# Side-chain changes in a minibinder against a MerR-type helix-turn-helix protein

The surface covered by the binder was mostly helical. It ran from a pair of prolines, past a tyrosine flanked by charged side chains, to a loop with exposed backbone. It belonged to an HTH MerR-type domain-containing protein from the Terrabacteria group.

Target sequence: MKIHVLAQKTGLNPPTIRYYEKEGLLDRRHVERRDNNYREYTEEAVEHLLLIKRVQAAGFTIREIKVILKEEDGNKLELSRAVEFLRKKMKEMDRRKRELEQSQSLLARMLNNKLALLEKKGTEDGNSSK

Starting minibinder, 93 residues: GGNSEIDLSTDDIKIPEEILEELKEFTKEFFDRDAEIEVLGKTLRFVVDGKVFEIDLLKIFAKARNKEEFFMKLLNRMYNEVRKHVKEIEARQ

Structure prediction before any mutation:
Amino acid sequence: MKIHVLAQKTGLNPPTIRYYEKEGLLDRRHVERRDNNYREYTEEAVEHLLLIKRVQAAGFTIREIKVILKEEDGNKLELSRAVEFLRKKMKEMDRRKRELEQSQSLLARMLNNKLALLEKKGTEDGNSSK
Amino acid sequence: GGNSEIDLSTDDIKIPEEILEELKEFTKEFFDRDAEIEVLGKTLRFVVDGKVFEIDLLKIFAKARNKEEFFMKLLNRMYNEVRKHVKEIEARQ
């Protein structure tokens, strides 16, 4: 597919896709170069770019994404760095998830209290003694 | 050290020359237009089809979590401005 079709399918702008390609995040499974700088992109490029987009939105740099997406036998040091980055990001995400759950639980209790007060106010209008 | 946060704490925002050239190259590739670009303090100013456009770099910097995200947002912002401009011209023809 052409870059504009790929951009439409991924929600990425063409310059972003070309920048990812320049940074080495795409390979021969995703793009084939034709004559005169024409590029033909594959269906595998769609899912691959959607993954990059999600990981970058989670706060990963392109350098970190390269480490994480390295498919095979990086040397032991590179793999250890990737594991460290993933563990740190997962820990931060777990912390934020817990905080959001606690806030949601608080709001649910406040909502239930307000609904109970509305029910009592509706019933007490018939008594109107206070 | 060489971390750009120190440079971005000044009045000037520095855009690598490589990024400026990429902006021009993409404008030519995707729209068949030449772009003239200059950085004036905290504003990126560019000219396409004789029309002047300005991008507030501080607004992009405020929304970016790191240097790479800043440059990605800048690339996308200029692409969208030129796309809108070209669409408006083509609609009048």

The binder met this surface mainly through its first and third helices. All structures and binding outcomes described here were computed predictions, and none was measured experimentally. Each design was made from, and compared with, the best one up to that point, called the current lead.

## The faces of the first and third helices

The first design carried Glu22→Phe in helix 1, where the glutamate had formed a salt bridge with target Lys22. In the predictions, this variant seemed to bind more strongly than the starting design, and it became the current lead. The phenylalanine lay against target Arg18, Tyr19 and Lys22, suggesting that covering their nonpolar portions was worth more than the charge pair.

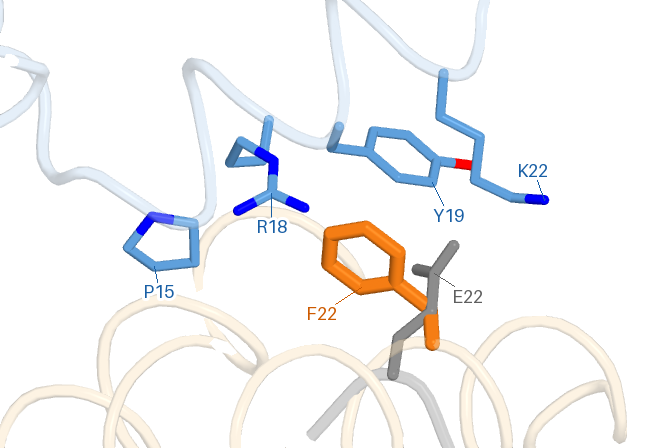
Glu22→Phe, with the old side chain in gray, the new one in orange, and target Pro15, Arg18, Tyr19 and Lys22 in blue. The close-ups each come from a single predicted structure, whose polar contacts are dashed; some don't hold up in repeat predictions, and the text doesn't count them.

Glu68→Asp + Met72→Leu altered helix 3. The glutamate had touched target Thr61 and hydrogen-bonded to the backbone of target Ile62, while the methionine had rested on target Thr16, Tyr19 and Tyr20. Affinity was predicted to increase, and both changes were carried forward. Aspartate preserved the backbone bond, leucine additionally reached target Gln56, and binder Asn66 engaged target Gly59 and Thr61. Shorter side chains may have allowed a closer fit, although neither change could be credited separately.

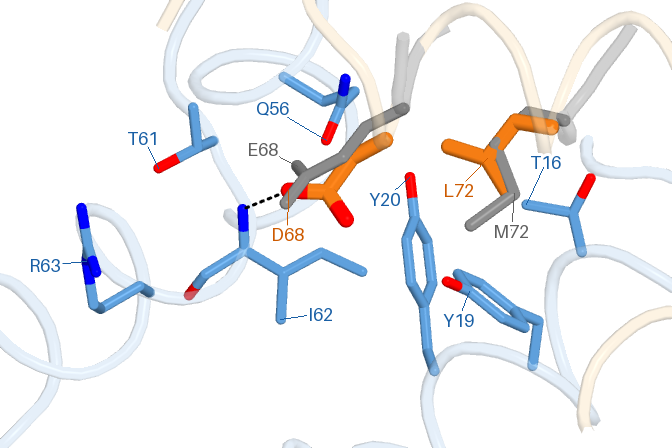
Glu68→Asp + Met72→Leu among target Thr16, Tyr19, Tyr20, Gln56, Thr61 and Ile62.

In the same helix, Glu69→Asn + Tyr79→Ala replaced a glutamate that grazed target Gln56 and a tyrosine that covered target Asn13, Pro14 and Pro15. Modeling suggested that the binder lost much of its affinity, and the pair was dropped. The variant could not be placed reliably on the target. Aromatic rings stack well on proline, so removal of the tyrosine was a plausible cause.

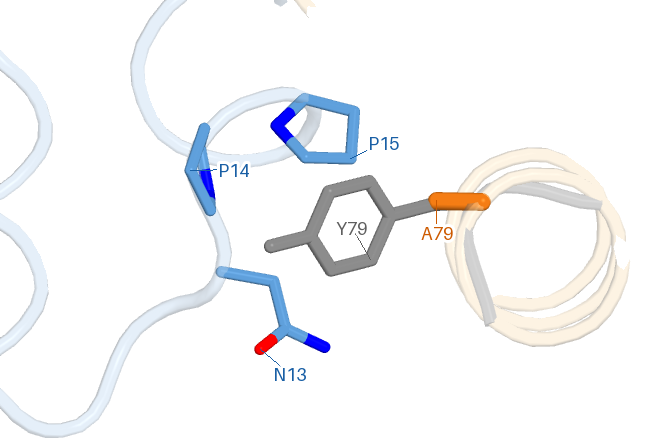
Tyr79→Ala, overlaid on the earlier design's pose, beside target Asn13, Pro14 and Pro15.

Glu18→Gln neutralized a helix 1 residue that formed a salt bridge with target Lys22 and lay near target Glu23. The modeled variant appeared to bind far less strongly than the current lead and was set aside. Glutamine only brushed the lysine, so the lost charge attraction may have outweighed any relief from repulsion by the target's glutamate.

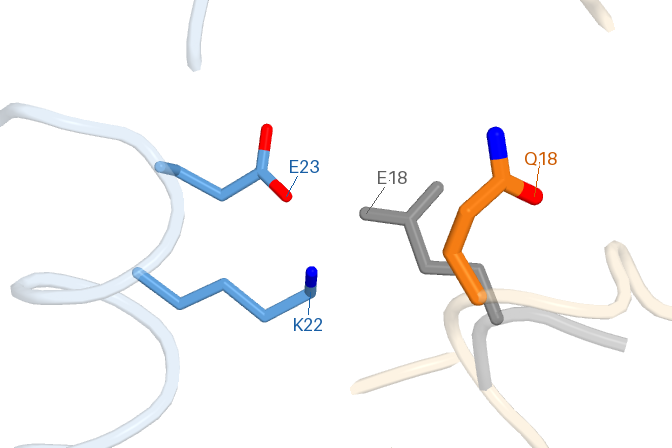
Glu18→Gln near target Lys22 and Glu23.

Further along helix 1, Phe26→Leu exchanged a ring that had contacted target Pro14, Pro15 and Arg18. With this change, affinity was expected to rise, and the design became the current lead. Leucine stayed against target Pro15 and Arg18, while binder Glu25 gained a salt bridge to that arginine and binder Phe30 reached that proline. The smaller hydrophobic residue perhaps let its neighbors settle onto the target.

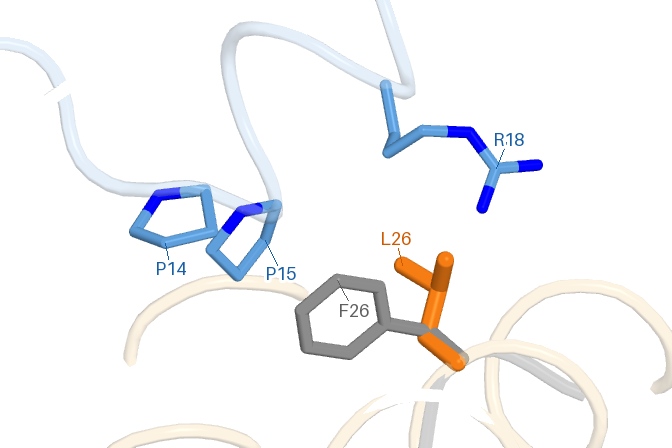
Phe26→Leu facing target Pro14, Pro15 and Arg18.

## The polar rim and the proline pair

Glu69→Arg reversed the charge of the helix 3 residue that skimmed target Gln56. Modeling indicated that the binder retained its affinity, and the current lead stood. Arginine made equally marginal contact, and binder Arg65 lost its hydrogen bond to the backbone of target Ala57. Charge seemed to matter little at this edge.

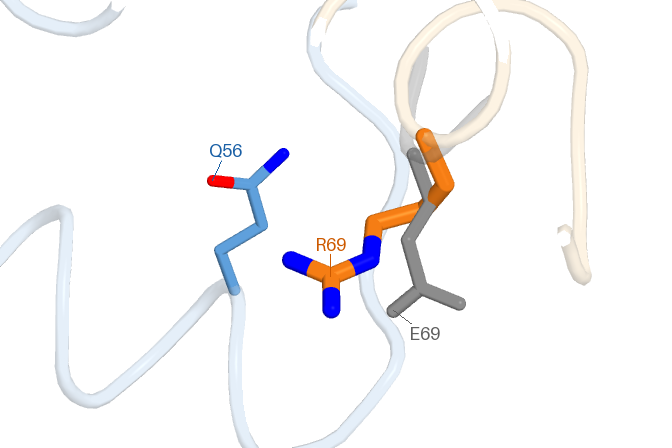
Glu69→Arg beside target Gln56.

Glu18→Tyr + Tyr79→Val changed both helices. In the current lead, the glutamate only lightly touched target Lys22, and the tyrosine lay over target Pro14 and Pro15. The variant seemed, by prediction, to bind much more weakly and was not kept. No dependable bound arrangement emerged, and the loss of the charge, of the ring over the prolines, or of both could have been responsible.

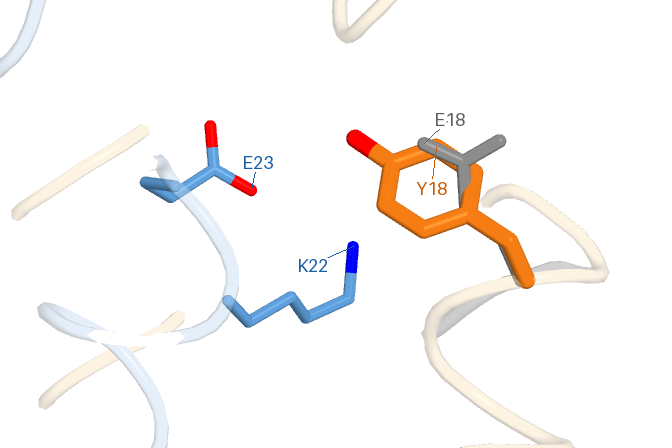
Glu18→Tyr, superimposed on the earlier design's pose, with target Lys22 and Glu23.

Glu18→Asp shortened the same acidic side chain at the fringe of target Lys22. Predicted affinity stayed about level, so glutamate remained. Aspartate formed a salt bridge with the lysine. Set beside the glutamine result, this suggested that negative charge counted for more than length here.

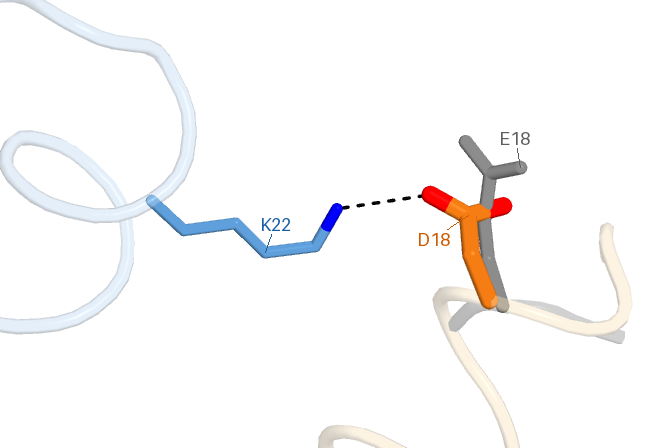
Glu18→Asp next to target Lys22.

## Around target Tyr19 and the nearby loop

Phe71→Tyr added a hydroxyl to a helix 3 ring that leaned on target Tyr19. Modeling suggested that affinity was preserved, and the change was not adopted. The new ring met the same target residue, and its hydroxyl apparently contributed little.

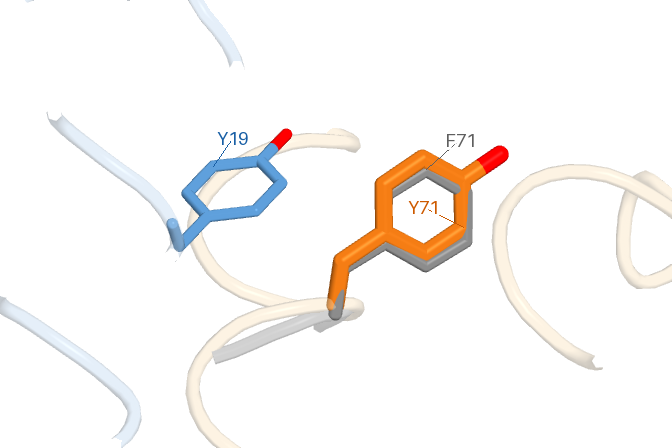
Phe71→Tyr against target Tyr19.

One helical turn away, Leu75→Met replaced another neighbor of target Tyr19. The computed variant appeared to bind about as strongly as the current lead, which was retained. Methionine kept the contact, so either nonpolar side chain probably served to cover the ring.

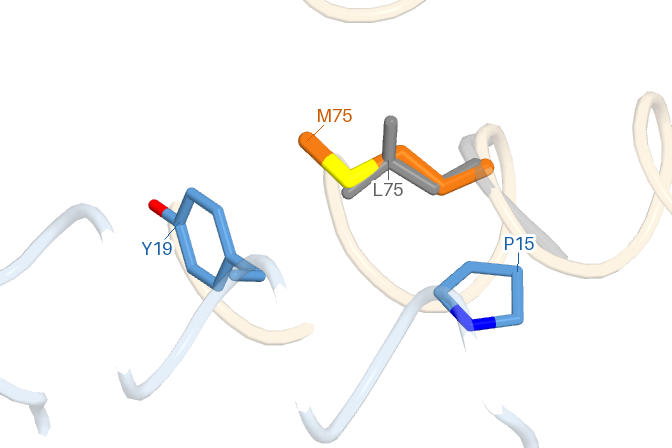
Leu75→Met with target Pro15 and Tyr19.

Asn66→Gln + Tyr79→Val combined a loop change with one in helix 3. The asparagine had hydrogen-bonded to the backbone of target Gly59 and touched target Thr61, while the tyrosine had covered the target's proline pair. Affinity was predicted to fall sharply, and the design was discarded. Its placement was too uncertain to interpret. Every design lacking binder Tyr79 had fared similarly, which implicated that ring, although it was never changed alone.

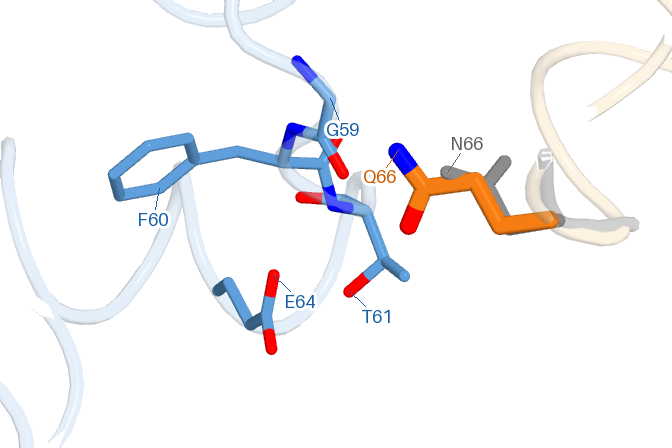
Asn66→Gln, laid onto the earlier design's pose, near target Gly59, Phe60, Thr61 and Glu64.

Glu69→Asn, this time by itself, removed the charge bordering target Gln56. According to the modeling, the binder kept its affinity, and the current lead was unchanged. Asparagine had no persistent target contact, and binder Arg65 again lost its backbone bond. This pointed to Tyr79→Ala as the damaging member of the earlier pair, although that pair had been made on a previous lead.

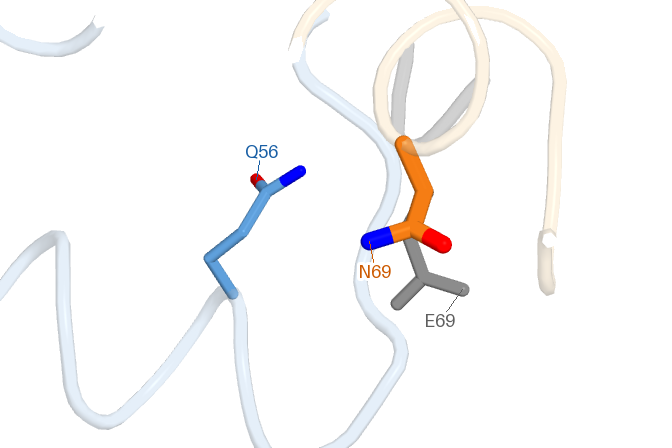
Glu69→Asn near target Gln56.

Phe22→Met + Phe71→Val removed two aromatic rings. The first had contacted target Arg18, Tyr19 and Lys22, and the second target Tyr19. Predicted binding seemed comparable to that of the current lead, and both phenylalanines stayed. The replacements kept the same partners. Binder Leu72 gained contact with target Tyr20 and Gln56, whereas binder Glu25 lost its salt bridge. Nonpolar coverage, more than aromaticity, was probably what these positions supplied.

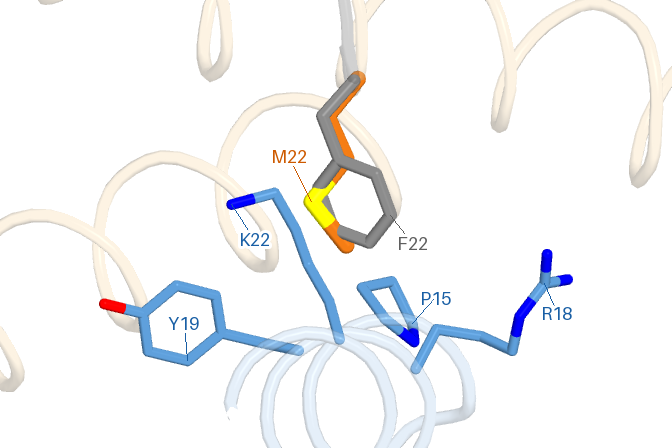
Phe22→Met amid target Pro15, Arg18, Tyr19 and Lys22.

## Target Pro15, Arg18 and the interface margins

Leu26→Asn put a polar side chain of similar size where leucine had rested on target Pro15 and Arg18. Affinity was expected to decrease, so leucine was retained. Asparagine hydrogen-bonded to the arginine but left the proline, binder Glu25 lost its salt bridge, and binder Phe30 parted from target Ile3. The new polar contacts apparently did not repay the lost packing.

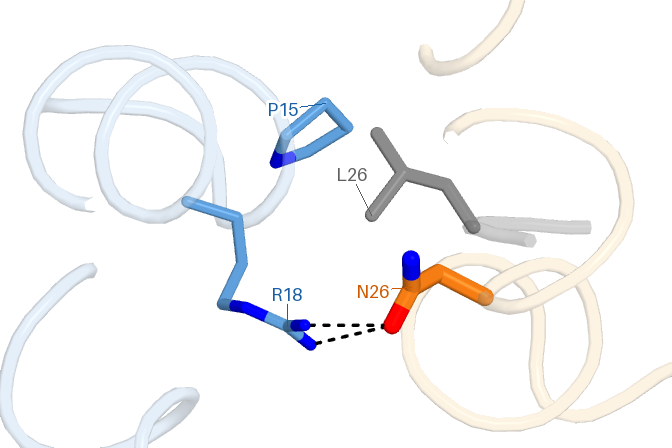
Leu26→Asn opposite target Pro15 and Arg18.

Ile19→His + Leu75→Met changed a helix 1 residue in glancing contact with target Tyr19 and Lys22, together with the helix 3 leucine on target Tyr19. Modeling suggested that affinity held steady, and neither change was kept. Histidine scarcely reached the tyrosine, while methionine touched both it and target Pro15. Binder position 19 was probably too peripheral to have much effect.

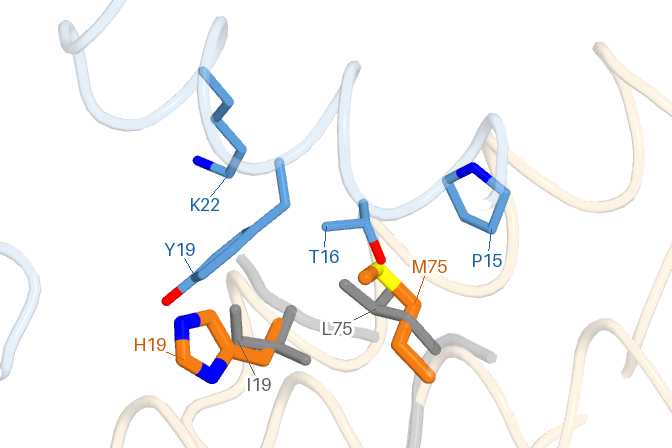
Ile19→His + Leu75→Met around target Pro15, Thr16, Tyr19 and Lys22.

Glu69→Asp shortened the helix 3 side chain that just reached target Gln56. The modeled variant seemed to bind about as well as the current lead and did not displace it. Aspartate's contact was similarly faint, consistent with the tolerance of arginine and asparagine there.

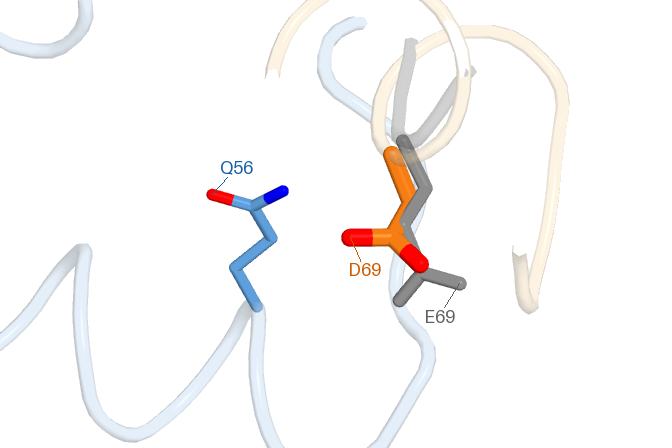
Glu69→Asp alongside target Gln56.

## The interface as a whole

The best design carried Glu22→Phe + Phe26→Leu + Glu68→Asp + Met72→Leu. It was predicted to bind far more strongly than the starting design, with a confidently modeled interface.

Final sequence: GGNSEIDLSTDDIKIPEEILEFLKELTKEFFDRDAEIEVLGKTLRFVVDGKVFEIDLLKIFAKARNKDEFFLKLLNRMYNEVRKHVKEIEARQ

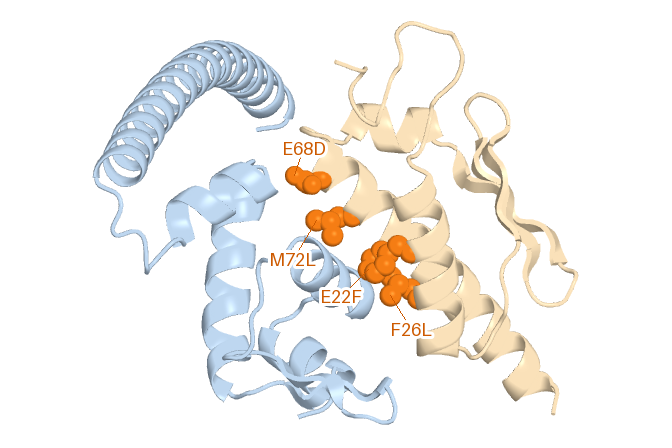
The final complex, with the target in pale blue, the binder in pale orange and the side chains that differ from the start as orange spheres.

The predictions favored a nonpolar center. Binder positions 22, 71, 72 and 75 surrounded target Tyr19 and accepted more than one hydrophobic shape. Binder Leu26, Phe30 and Tyr79 covered the target's proline pair, with leucine preferred to phenylalanine or asparagine at 26.

Polar contacts framed this center. An acidic residue at binder position 18 suited target Lys22, and binder Glu25 and Glu29 paired with target Arg18. Binder Arg65, Asn66 and Asp68 hydrogen-bonded to the target backbone at Ala57, Gly59 and Ile62, and binder Asn76 to target Asn13 and Thr16. Of these polar positions, only 18 was varied alone.

Binder position 69 tolerated acidic, neutral and basic residues. The changes to avoid, on these predictions, were neutralizing binder position 18, making position 26 polar and, by inference from the paired changes, replacing the ring at 79 with a small side chain.